Student: The target is the AbrB/MazE/SpoVT family DNA-binding domain-containing protein from Bacillus infantis.

Target sequence: MERAQEIDVKPLGAVRKIDPHGRITIPAEILKLNGWTEGMPLQIFAAQSGGLYLRKYGEGSQKEQLIEQLMTIADNVASKEIQNVVNKTISYLRTEG

Starting antibody Fv, with heavy (HC) and light (LC) chains each numbered sequentially: VH: EVKLDETGGGLVQPGRPMKLSCVASGFNFSLTVANWVRQSPEKGLEWVAQIVTLLLLSETYYSDSVKGRFTISRDDSKSSVYLQMNNLRAEDMGIYYCTSWAGRNQYWGQGTLVTVSA VL: DVVMTQTPLSLPVSLGDQASISCRSSQSLLDSNGNKRLHWYLQKPGQSPKLLIYKVSIRASGVPDRFSGSGSGTDFTLKISRVEAEDLGVYFCSQLQDNSITFGGGTKLEIK

Tutor: All structures and binding outcomes here are computed predictions, and none is an experimental measurement.

Student: Trial 1 changes L to I at HC position 31, T to S at HC position 32 and L to V at LC position 96. What happens?

Tutor: HC L31 rests against target Q69 and LC L96 against target N76, while HC T32 has no consistent contact. The combination is predicted to be beneficial and becomes the parent, the design that further substitutions build on. The new residues keep the same partners. Elsewhere, LC D98 gains a hydrogen bond to the backbone of target K80, LC I101 meets target A78, and LC R37 stops packing against target Q83. The third LC loop may settle more favorably, but no single substitution can take the credit.

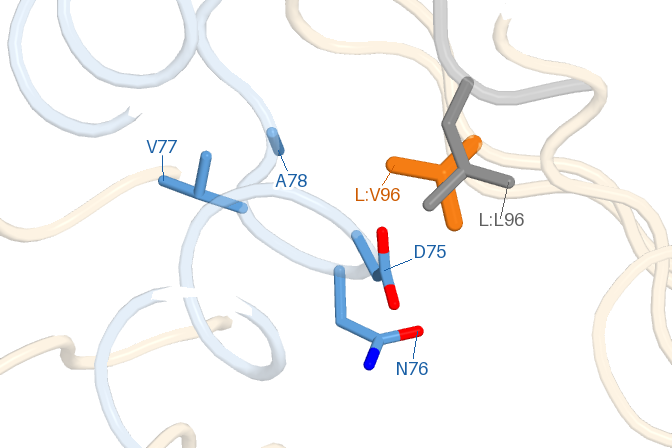
L to V at LC position 96, with the old side chain gray, the new one orange, and target D75, N76, V77 and A78 blue. In every panel, a dashed line is a polar contact in that particular model; some don't hold up in repeat predictions, and the text doesn't count them.

Student: What about N to G at LC position 99 in trial 2?

Tutor: LC N99, in that same loop, makes a backbone-to-backbone hydrogen bond with target A78. The substitution is predicted to be neutral, so the parent stays. Glycine keeps the bond, which suggests that the side chain contributes little.

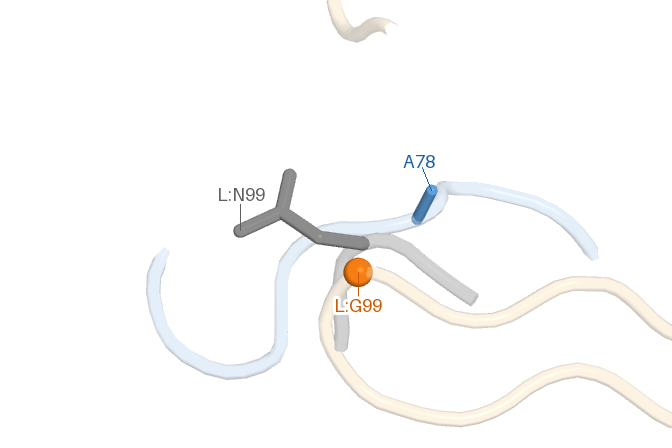
N to G at LC position 99, beside target A78.

Student: Trial 3 combines Q to M at HC position 50, D to Q at LC position 31 and K to R at LC position 55.

Tutor: HC Q50 hydrogen-bonds to the backbone of target N76 and A78 and touches V77. LC D31 bonds to target Q83, and LC K55 forms a salt bridge with target D75. This set is predicted to be strongly deleterious, and no reliable binding arrangement emerges. Methionine cannot reproduce glutamine's hydrogen bonds, a plausible cause, though the other substitutions may contribute.

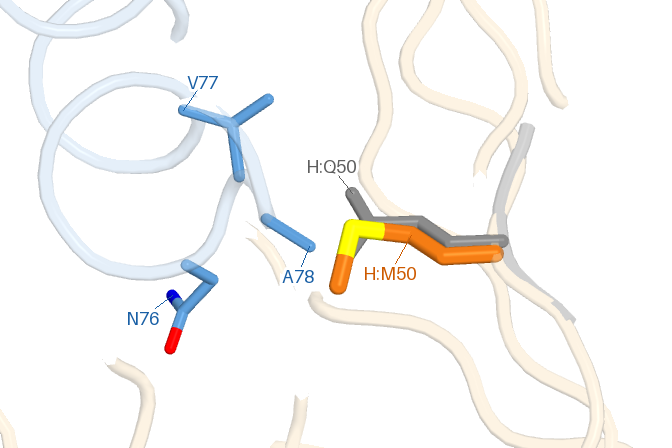
Q to M at HC position 50, overlaid on the parent's pose near target N76, V77 and A78.

Student: Trial 4 has R to H at HC position 104, H to Y at LC position 39 and Q to V at LC position 97. How does it fare?

Tutor: LC H39 hydrogen-bonds to target N76, whereas HC R104 only grazes target T72 and LC Q97 target A78. The predicted effect is strongly deleterious. The complex is too uncertain to read new contacts from. Tyrosine may be too long for histidine's place beside target N76, but the trial does not isolate it.

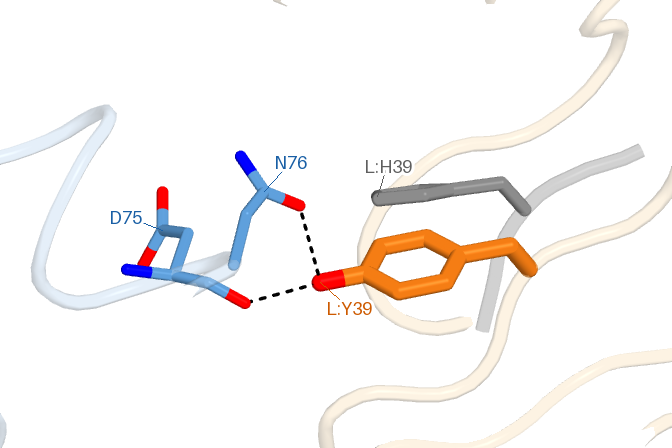
H to Y at LC position 39, near target D75 and N76.

Student: And trial 5, V to M at HC position 52?

Tutor: HC V52, in the second HC loop, lies against target I73 and V77. Methionine is predicted to be deleterious. It keeps only V77, while HC L55 and L56 pick up target I73. Both LC H39 and LC Y54 lose their hydrogen bonds to target N76, so the longer side chain may shift the target away from its polar partners.

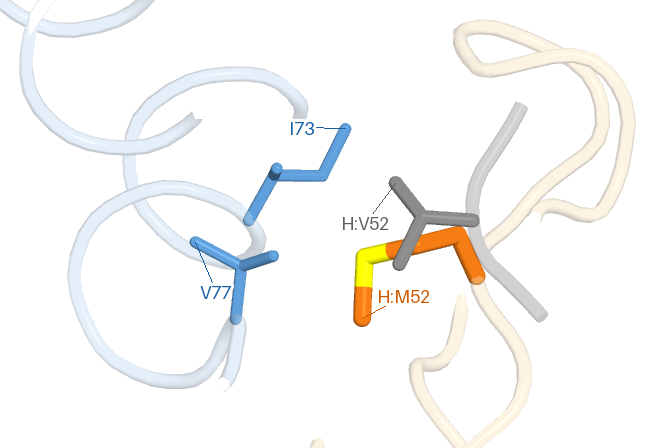
V to M at HC position 52, with target I73 and V77.

Student: Trial 6 reverses a charge, with D to K at LC position 31.

Tutor: LC D31, in the first LC loop, hydrogen-bonds to target Q83. The reversal is predicted to be deleterious. Lysine finds no lasting partner. LC R37 gains bonds to target Q83 and the D75 backbone but loses the A74 backbone, and LC Y54 loses its bond to target N76. Placing another positive charge near LC R37 may disturb this network.

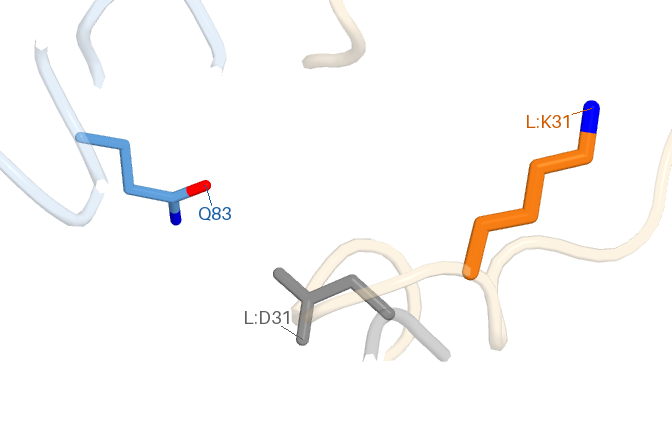
D to K at LC position 31, near target Q83.

Student: Trial 7 makes three LC substitutions: R to K at position 37, H to N at position 39 and D to N at position 98. What do they do?

Tutor: LC R37 bonds to the backbone of target A74 and V77 and lies against D75. LC H39 bonds to target N76, and LC D98 to the backbone of target K80. Together the substitutions are predicted to be strongly deleterious, leaving no trustworthy model of the complex. All remain polar, so exact reach and geometry probably matter, although the blame cannot be apportioned.

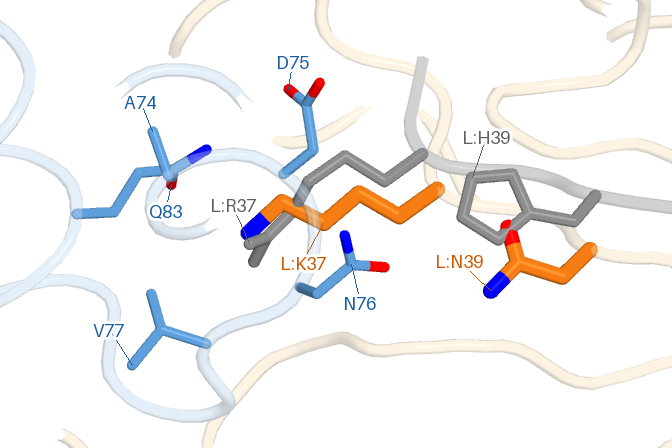
R to K at LC position 37 and H to N at LC position 39, with target A74, D75, N76, V77 and Q83.

Student: What does V to I at LC position 96 do in trial 8?

Tutor: LC V96 sits against target N76. The prediction is neutral, and the parent keeps valine. Isoleucine makes the same contact, so its extra carbon seems to fit without adding anything.

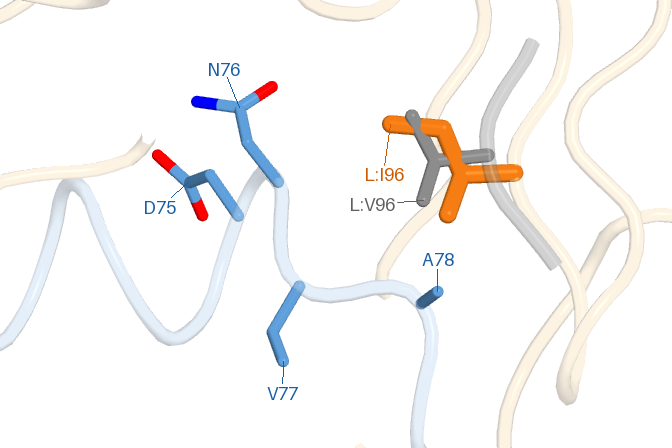
V to I at LC position 96, beside target D75, N76, V77 and A78.

Student: Trial 9 brings V to S at HC position 33, D to E at LC position 31 and V to L at LC position 96.

Tutor: HC V33, in the first HC loop, touches target I73 and N76. LC D31 bonds to target Q83, and LC V96 touches target N76. This variant is predicted to be strongly deleterious, with no dependable placement on the target. The starting design accommodates LC L96, so suspicion falls more on the small, polar serine or the longer glutamate.

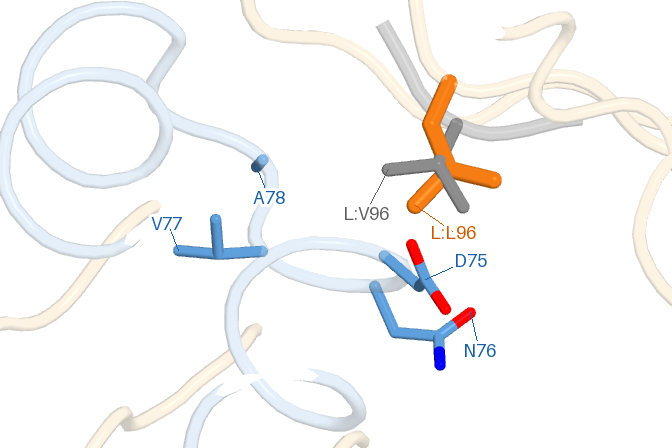
V to L at LC position 96, with target D75, N76, V77 and A78.

Student: How about Y to N at LC position 54 in trial 10?

Tutor: LC Y54 is a framework residue that hydrogen-bonds to target D75 and N76 and leans on D75. Replacing it is predicted to be deleterious. Asparagine only brushes D75, and HC V52 loses target I73. The shorter side chain probably cannot span the gap that tyrosine bridges.

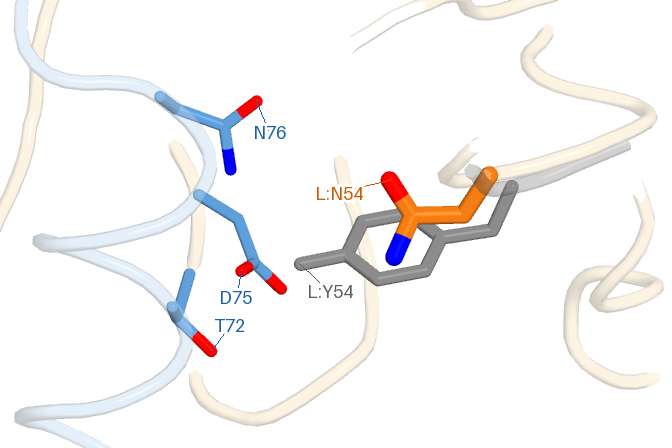
Y to N at LC position 54, near target T72, D75 and N76.

Student: Trial 11 is G to N at HC position 103.

Tutor: HC G103, in the third HC loop, bonds through its backbone to target T72. Asparagine is predicted to be beneficial, and this design becomes the parent. Its backbone bonds to target Q69 instead, as do the backbones of HC I31 and W101. HC Q50 gains packing against target A78, though some other packing is lost, including that of HC V33 against target N76. Because the new bonds use the binder's backbone, the benefit may come from a change in loop shape.

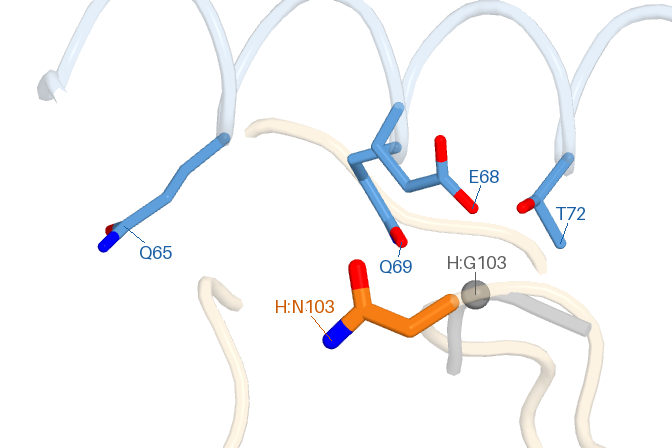
G to N at HC position 103, with target Q65, E68, Q69 and T72.

Student: What follows from V to L at HC position 33 in trial 12?

Tutor: In this parent, HC V33 packs only against target I73. The substitution is predicted to be beneficial and is carried forward. Leucine touches target I73, N76 and V77, so its extra reach probably fills space where the target helix ends.

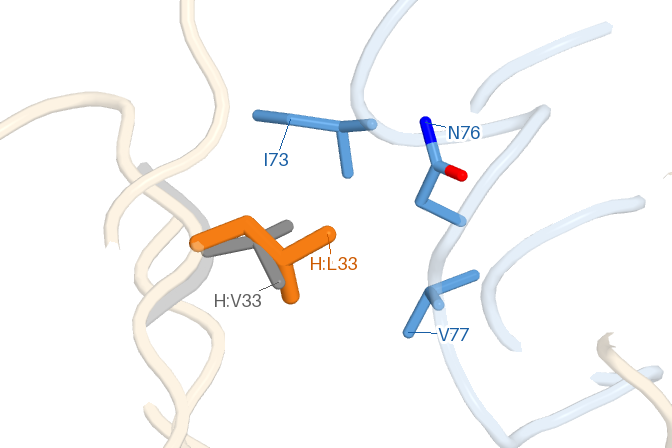
V to L at HC position 33, beside target I73, N76 and V77.

Student: Trial 13 changes L to Y at HC position 33, D to E at LC position 98 and N to P at LC position 99.

Tutor: HC L33 has those three contacts, while LC D98 and N99 bond to the backbone of target K80 and A78, respectively. A strongly deleterious effect is predicted, and the binding arrangement is unresolved. Tyrosine may crowd the site, and proline restricts the backbone and removes its amide hydrogen. Either, or the longer glutamate, could be responsible.

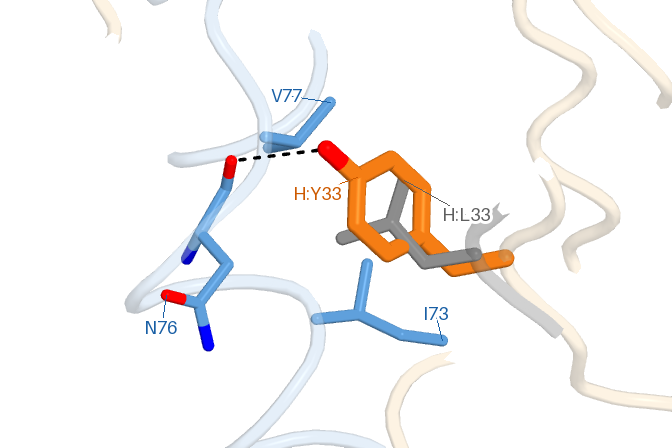
L to Y at HC position 33, near target I73, N76 and V77.

Student: And A to I at HC position 102 in trial 14?

Tutor: HC A102 makes only glancing contact with target Q69 and T72. Isoleucine is predicted to be neutral, leaving the parent unchanged. Its contact is just as faint, and HC V52 loses target I82. The added bulk apparently finds nothing to fill.

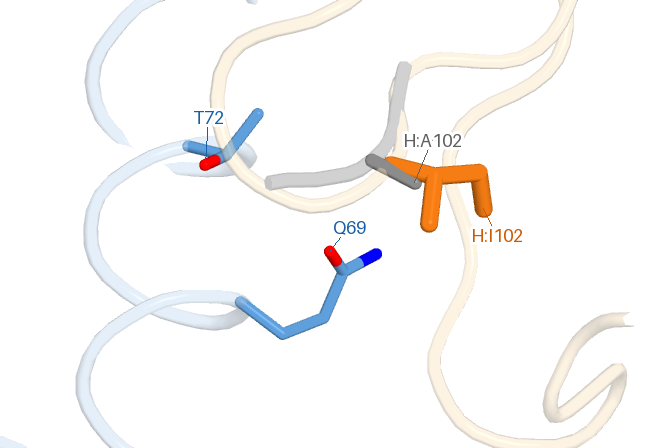
A to I at HC position 102, with target Q69 and T72.

Student: Trial 15 is L to E at HC position 33. What is the result?

Tutor: HC L33 nestles against target I73, N76 and V77. Glutamate is predicted to be strongly deleterious. It hardly reaches I73 and N76, and the backbone bonds from HC N103 to target Q69 and HC R104 to target T72 disappear, although LC D31 regains a bond to target Q83. Burying a charge beside hydrophobic residues is the likely cost.

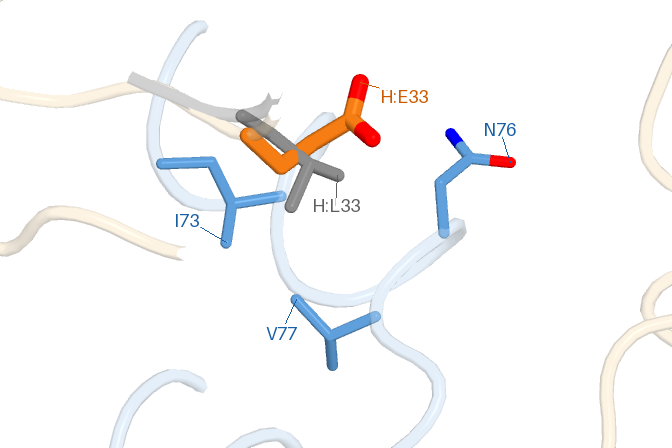
L to E at HC position 33, beside target I73, N76 and V77.

Student: Which design is best overall?

Tutor: The one from trial 12, carrying HC I31, S32, L33 and N103 with LC V96. It is predicted to be a large improvement on the start, with moderate confidence in its interface.

Final sequence: VH: EVKLDETGGGLVQPGRPMKLSCVASGFNFSISLANWVRQSPEKGLEWVAQIVTLLLLSETYYSDSVKGRFTISRDDSKSSVYLQMNNLRAEDMGIYYCTSWANRNQYWGQGTLVTVSA VL: DVVMTQTPLSLPVSLGDQASISCRSSQSLLDSNGNKRLHWYLQKPGQSPKLLIYKVSIRASGVPDRFSGSGSGTDFTLKISRVEAEDLGVYFCSQVQDNSITFGGGTKLEIK

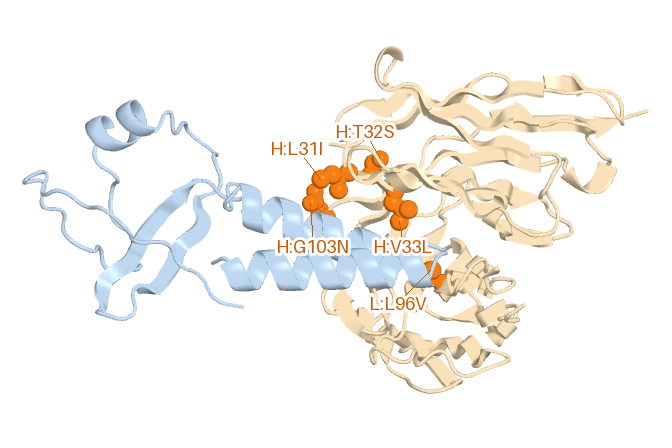
The whole final complex, with the target pale blue, the binder pale orange and the side chains that differ from the start as orange spheres.

Student: What does this target want from a binder?

Tutor: The predictions favor a precise polar network around target A74 to A78, where a helix runs into a loop. HC Q50 and LC R37 bond to the backbone there, LC H39 and Y54 bond to target N76, and LC K55 pairs with target D75. Of these, only LC Y54 is tested alone.

Beside that network, they favor medium-sized hydrophobic residues: leucine at HC position 33, valine at HC position 52, and valine or isoleucine at LC position 96. Asparagine is preferred to glycine at HC position 103, where it accompanies backbone bonds to target Q69. Glycine at LC position 99 and isoleucine at HC position 102 are tolerated without gain.

The predictions argue against glutamate at HC position 33, methionine at HC position 52, lysine at LC position 31 and asparagine at LC position 54. They also discourage replacing several hydrogen-bonding residues at once, even with chemically similar ones.